# Reading a nanobody interface with an addiction module antidote protein

The starting design was a 112-residue nanobody that sat against the helices of an addiction module antidote protein from Burkholderiales, using its CDR2, CDR3 and the neighboring framework.

Target sequence: MKHTDWLNNKLKDDNFAAQYLTQAAQDLEPAVFIAALRHVVDARGGLAKVADVGNLSKASLYKAIPHSGQGNPTARTMFAALRASGLNLTFSAATQ

Starting nanobody: EVQLVESGGGLVQAGGSLRLSCVASGISISDDDMAWYRQPPGNERDWVATILDGIKLYADSVKGRFTVSRDNAKNTLYLQMNSLEPEDTATYYCWDIDDDIWGQGTLVTVSS

Computed backbone of the complex, before any changes:
Amino acid sequence: MKHTDWLNNKLKDDNFAAQYLTQAAQDLEPAVFIAALRHVVDARGGLAKVADVGNLSKASLYKAIPHSGQGNPTARTMFAALRASGLNLTFSAATQ
Amino acid sequence: EVQLVESGGGLVQAGGSLRLSCVASGISISDDDMAWYRQPPGNERDWVATILDGIKLYADSVKGRFTVSRDNAKNTLYLQMNSLEPEDTATYYCWDIDDDIWGQGTLVTVSS
Repeated sequence: MKHTDWLNNKLKDDNFAAQYLTQAAQDLEPAVFIAALRHVVDARGGLAKVADVGNLSKASLYKAIPHSGQGNPTARTMFAALRASGLNLTFSAATQ
Repeated sequence: EVQLVESGGGLVQAGGSLRLSCVASGISISDDDMAWYRQPPGNERDWVATILDGIKLYADSVKGRFTVSRDNAKNTLYLQMNSLEPEDTATYYCWDIDDDIWGQGTLVTVSS
């Protein structure tokens, strides 16, 4: 089984996808989170679904959330991707 | 020969701890995505934990109790299992996702 196929299958599980994005968000490098978000989107409806949910073009989405993580999505784009993926953003206080 | 060999299994009482090792030979597991799976008696293999570009992910049933780690110098993957429960009884398998290689498994039995 190819690594990509395994990850795509696991990311269809809600708890795995949420854990994956949460862990990626802990990295100081934003590209780590942006790449992880793209993997989740690809597993859960693709950029077409994000475009529909967010009233955005697919061309802009390819630039904003590339697999490389080298994009700069707006907050609107990030929330559209999360909604299209069936995920919520939650916050907790930084622990000490 | 390329292989992964798990060790560290055994019989332990509930609440106890074990550390499993998975030693790779014939390949380097440095920077490979790796997983632990387990097969309870009479059941299918279930995912336990993954290490993936430094991200560590866990099944809900083991989160907070198990920790996956890797020692690249020893070419070894570890699974630290704490607060063991009888439901953790299974044969534990190491999997190199990138190379698609499985180990032979190590049996963990947790008695109440």

All structures and binding outcomes here were computer predictions, with nothing measured in the lab. Numbering runs sequentially along each chain and does not follow an antibody scheme.

The nanobody's T50, W95 and I97 gathered around target W6, to which framework Y37 made a hydrogen bond, while framework W47 lay against target K10 and F16. In CDR2, L52 touched target Y20, I55 met Q23 and A24, and L57 rested on F16, Q19 and Y20. Further hydrogen bonds joined the binder's D33 to target H3, its Y58 backbone to Q19, and its D60 to N15.

Each design was compared with the parent sequence, meaning the best one up to that point.

## CDR2 and the helix carrying target F16, Q19 and Y20

My guess from the modelling was that L57->G + D98->Y greatly weakened binding. Binder L57 had covered target F16, Q19 and Y20, whereas D98 in CDR3 only grazed H3. The variant could not be placed reliably on the target. Glycine removes a hydrophobic side chain and loosens the backbone, a plausible cause, though the tyrosine may have contributed.

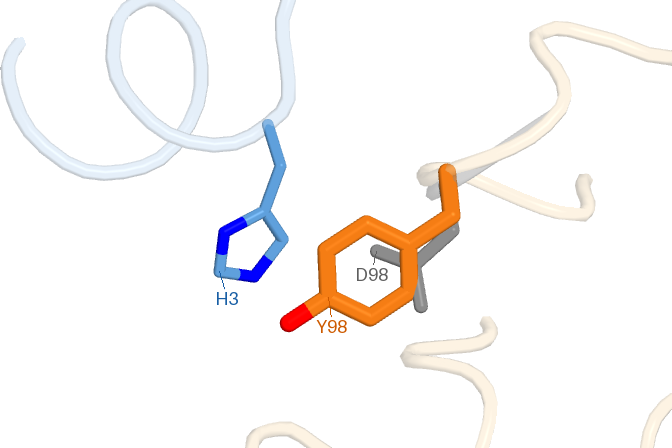
D98->Y near target H3, with the variant laid onto the earlier pose; in the close-ups, old side chains are gray, new ones orange and target residues blue. Here and below, any dashes link polar atoms that lie close in one sampled model; the text follows the consensus of the predictions, so the two can differ.

Per the model, L52->I + Y58->I probably enhanced recognition of the target. Binder L52 had leaned on target Y20, but I52 reached H3, W6 and L7, and binder I55 picked up Y20. Position 58 kept its hydrogen bond to Q19, which runs through the backbone, while D60 stopped packing against N15. Branching closer to the backbone may have helped isoleucine fit beside W6 and L7, although the two mutations were not separated. Both entered the parent sequence.

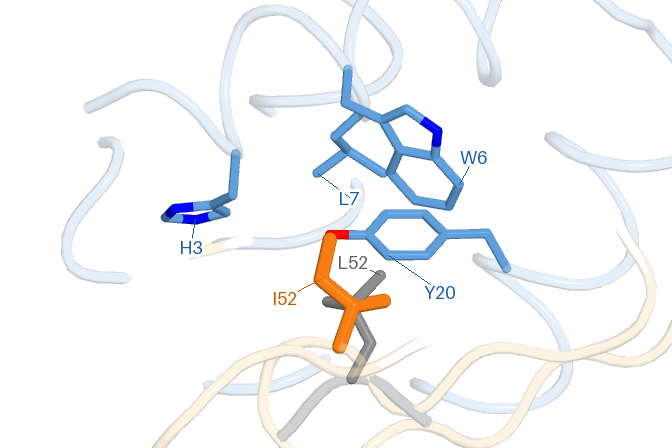
L52->I with target H3, W6, L7 and Y20.

The binder carrying L57->F was predicted to bind far less well than the parent sequence. Leucine's contacts with target F16, Q19 and Y20 gave way to a complex with no dependable arrangement. An aromatic ring might seem a natural partner for F16 and Y20, but I suspect it was too large and rigid for the space.

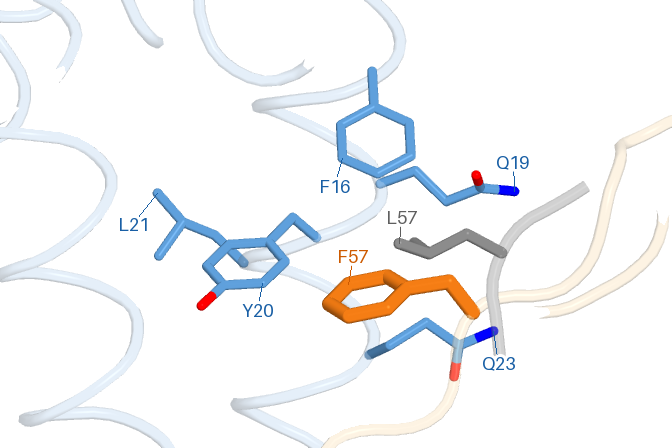
L57->F among target F16, Q19, Y20, L21 and Q23.

After L57->R, the binder showed a large loss in predicted affinity. Again, no convincing pose emerged. Arginine is long and charged, and burying it where leucine had met two aromatic rings would probably cost more in lost hydration than it returned.

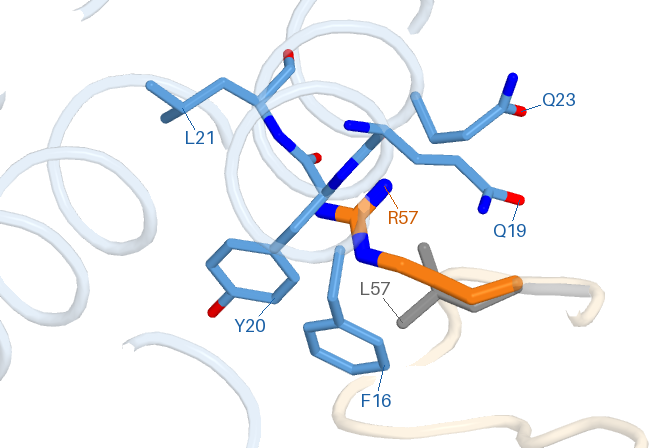
L57->R laid onto the earlier pose, beside target F16, Q19, Y20, L21 and Q23.

Going by the calculation, D33->R + L57->R sharply weakened binding. In CDR1, D33 had packed against target H3 and hydrogen-bonded to it, and the mutation reversed its charge. The docking was too uncertain to read new contacts. Since L57->R had done similar damage alone, this design said little about position 33.

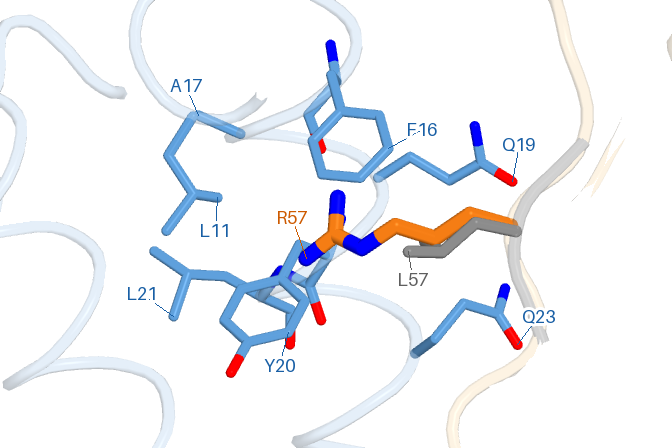
L57->R from the double mutant, laid onto the earlier pose near target F16, Q19, Y20 and their neighbors.

The model suggested that I52->L + D53->G impaired recognition. The restored leucine went back to target Y20, giving up H3, W6 and L7, and binder D60 packed on N15 again. D53 had only brushed target H3, Y20 and H39, and glycine made no lasting contact. This fit the idea that isoleucine suited position 52, but a more flexible loop could also have been responsible.

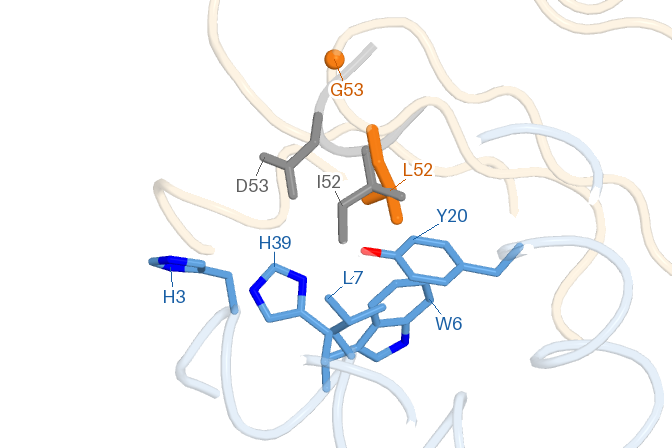
I52->L + D53->G with target H3, W6, L7, Y20 and H39.

## Around target W6 and the turn of CDR2

With T50->L + W95->I, the binder fell far short of the parent sequence in modelled binding. Both original residues, one in CDR2 and one in CDR3, had packed against target W6, and the variant found no trustworthy pose. Enlarging one side chain while shrinking the other may have spoiled the cradle around that tryptophan, even though both replacements were hydrophobic.

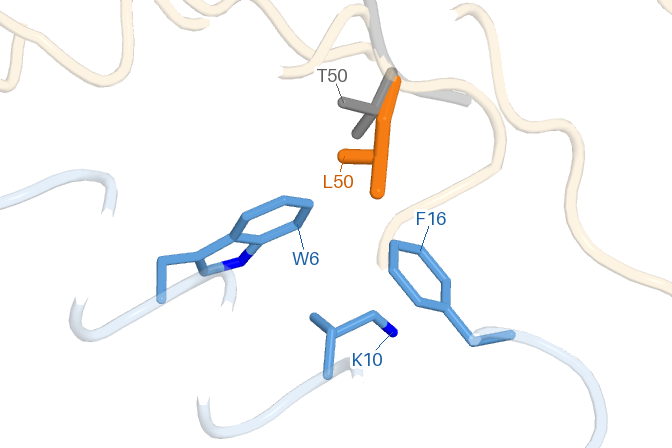
T50->L laid onto the earlier pose, with target W6, K10 and F16.

After G54->T + I97->L, the binder gained predicted affinity over the parent sequence. G54 had made no consistent contact, whereas threonine hydrogen-bonded to D27 in a target loop. L97 packed on H3 and W6, as isoleucine had. Elsewhere, binder I52 let go of W6 and I55 of Q23. A hydroxyl is a good partner for a carboxylate, so the new bond was the more visible explanation, but neither mutation was tested alone. Both were carried forward.

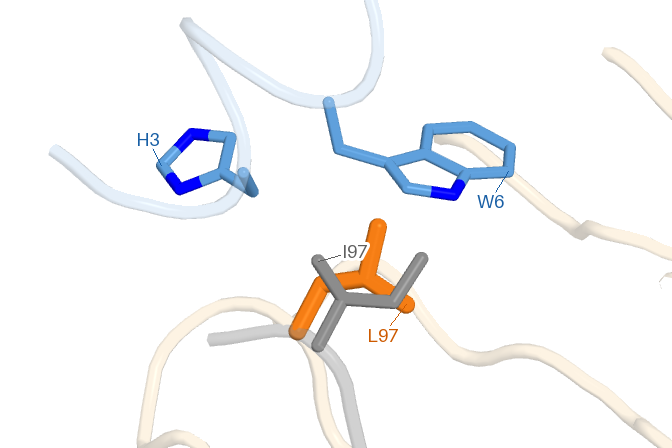
I97->L beside target H3 and W6.

## The CDR2 strand against target F16 through V32

My reading of the prediction was that L57->V strengthened binding. Valine touched the same target residues as leucine, F16, Q19 and Y20, so the contacts did not explain the gain. Perhaps its shorter side chain, which also favors a β-strand backbone, filled the spot with less strain. That would agree with the poor results for the larger phenylalanine and arginine. V57 joined the parent sequence.

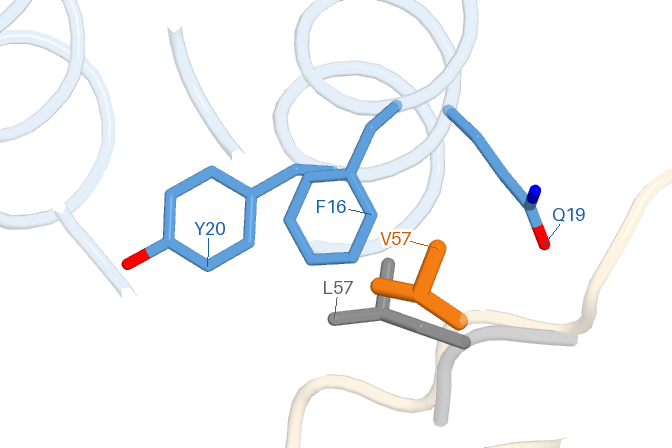
L57->V against target F16, Q19 and Y20.

According to the model, I55->L + I58->Y severely impaired recognition. Binder I55 had been sitting on target Y20, A24 and V32, and leucine traded V32 for Q23. The backbone bond from position 58 to Q19 survived, and D60 regained its packing on N15. However, binder T54 lost its bond to D27, I52 lost L7, and W47 lost a contact it had by then made with W6. The pair seemed to unsettle the fit well beyond the mutated positions.

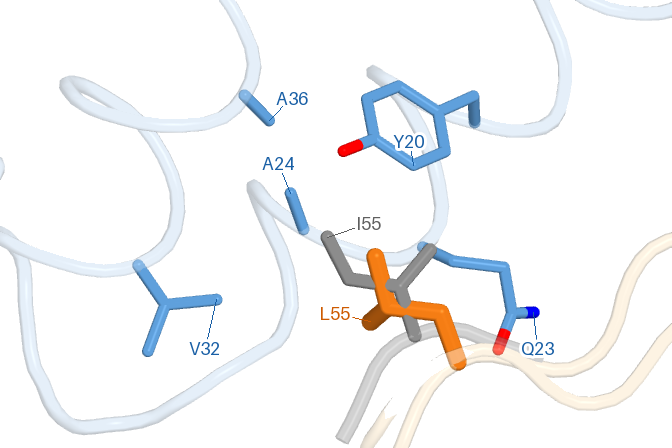
I55->L with target Y20, Q23, A24, V32 and A36.

The design carrying V57->Y + D98->Y was expected to bind much more weakly than the parent sequence. V57 had nestled against target F16, Q19 and Y20, while D98 lay just within reach of K2. No credible complex came out. Crowding at position 57 would echo the phenylalanine result, although D98->Y was never examined separately.

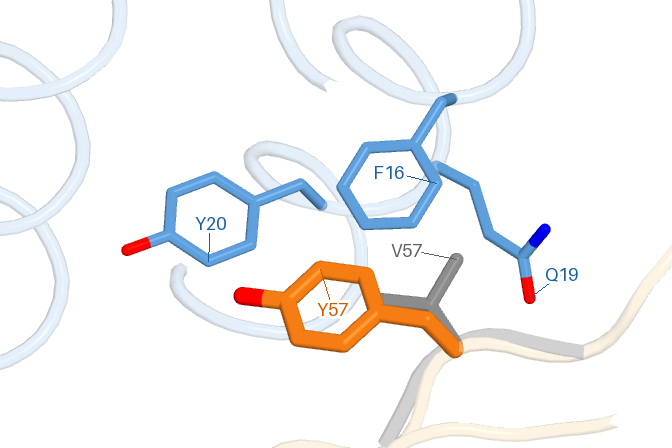
V57->Y laid onto the earlier pose, with target F16, Q19 and Y20.

After T50->N + V57->P, computed affinity dropped steeply. Binder T50 had been touching target W6 and F16, with V57 on the other part of that aromatic patch, and the variant's placement was unresolved. Asparagine is more polar than threonine, and proline lacks the backbone NH that helps hold a strand together. Either could have disrupted the site.

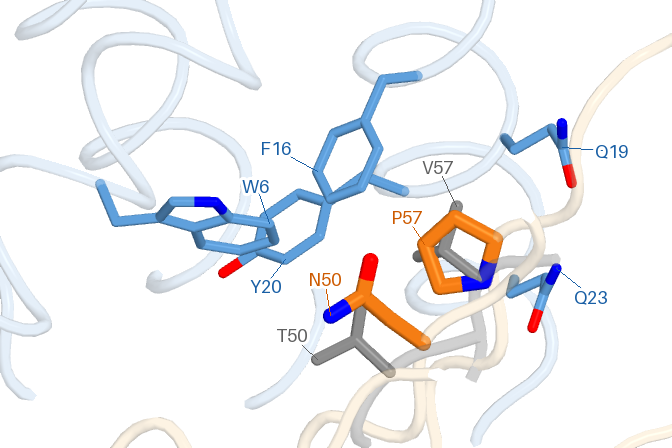
T50->N + V57->P with target W6, F16, Q19, Y20 and Q23.

Judging from the simulation, T54->I + W95->Y weakened binding considerably. Isoleucine could not keep threonine's hydrogen bond to target D27 and packed on A31 and V32 instead. Tyrosine left target W6 and only skimmed M1. The whole pose shifted: binder I55 moved from A24 and V32 to A35 and A36, the I58 backbone bonded to Q23, and W47 lost K10. The new contacts apparently did not make up for losing anchors at opposite ends of the site.

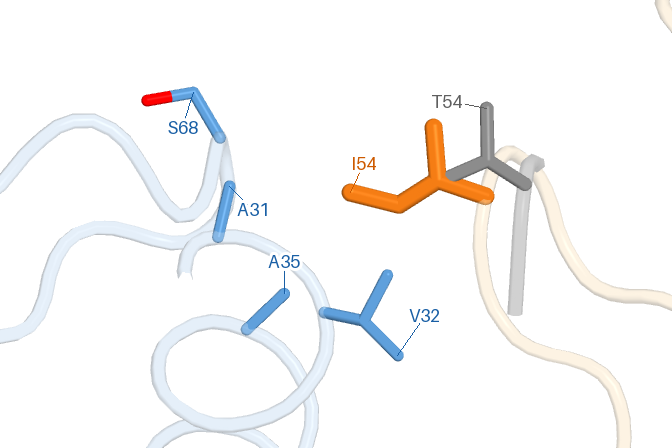
T54->I near target A31, V32, A35 and S68, with the old binder laid onto the new pose.

In the model, I55->V probably impaired recognition, and by a wide margin. Valine kept target Y20 but exchanged A24 and V32 for A36. Binder V57 lost Q19, and V57, K63 and the I58 backbone all engaged Q23, while T54 released D27 and W47 released K10. Removing a single carbon thus seemed to let the binder slide along the helix. The same small side chain that had helped at position 57 was costly here.

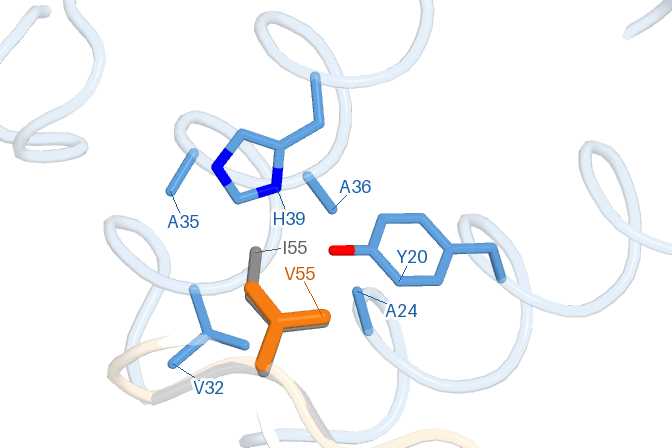
I55->V with target Y20, A24, V32, A35, A36 and H39, with the old binder laid onto the new pose.

## CDR3 and the target's N-terminal end

The binder carrying D99->R roughly matched the parent sequence in predicted binding. Neither side chain at this CDR3 position held a contact with the target, which probably explains why a charge reversal mattered so little. The parent sequence kept D99.

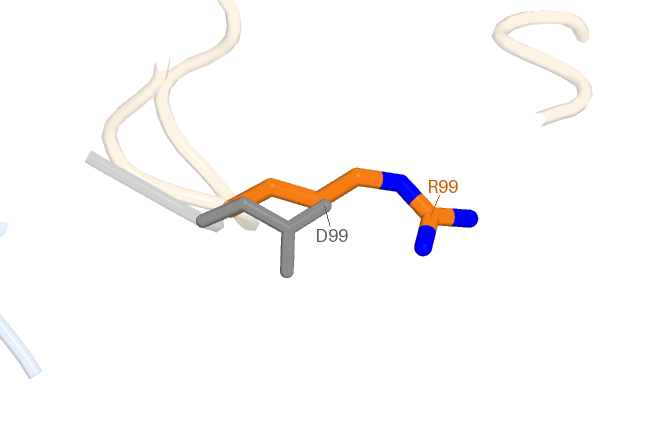
D99->R, with no target residue close enough to be drawn.

After I58->N + L97->F, the binder was predicted to lose much of its affinity. Position 58 still bonded to target Q19 through its backbone, and F97 touched H3 as well as W6, where L97 by then touched only W6. These contacts did not account for the loss. The ring may have crowded W6, or asparagine may have supported the strand less well.

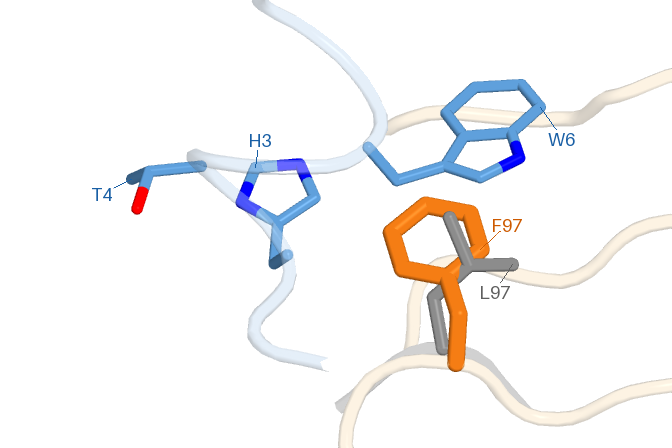
L97->F with target H3, T4 and W6.

## The whole interface

The best design overall carried L52->I + G54->T + L57->V + Y58->I + I97->L. Its predicted binding was far better than that of the start, with moderate confidence in the modelled interface.

Final nanobody: EVQLVESGGGLVQAGGSLRLSCVASGISISDDDMAWYRQPPGNERDWVATIIDTIKVIADSVKGRFTVSRDNAKNTLYLQMNSLEPEDTATYYCWDLDDDIWGQGTLVTVSS

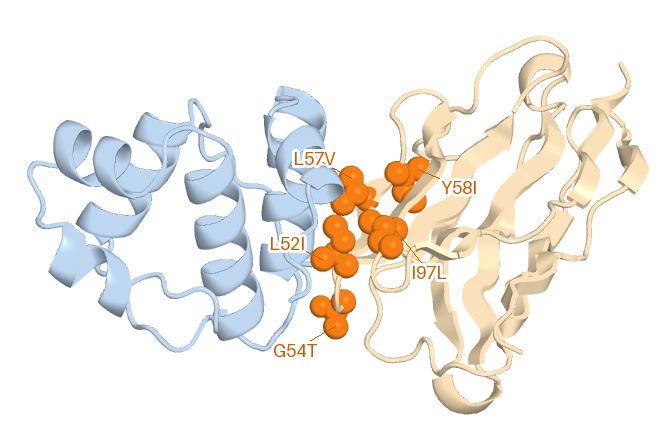
The final complex, with the target pale blue, the binder pale orange and side chains that differ from the start as orange spheres.

The predictions favored a closely fitted hydrophobic surface over target W6, F16 and Y20. Binder W47, T50, W95 and L97 surrounded W6, with Y37 supplying a hydrogen bond. In CDR2, they favored compact, branched side chains: isoleucine at 52 against target L7 and Y20, isoleucine at 55 reaching A24 and V32, and valine at 57 on F16, Q19 and Y20. Single mutations gave the firmest evidence, at positions 55 and 57. Polar links completed the site, from binder T54 to target D27, the I58 backbone to Q19, and D60 to N15.

The predictions argued against a bulky or charged residue at 57 and against shortening 55. Designs that put glycine or proline at 57, replaced T50 or W95, or lost the bond to D27 also fared poorly, though other changes always came with them. On this target, the model favored exact side-chain shape over extra bulk.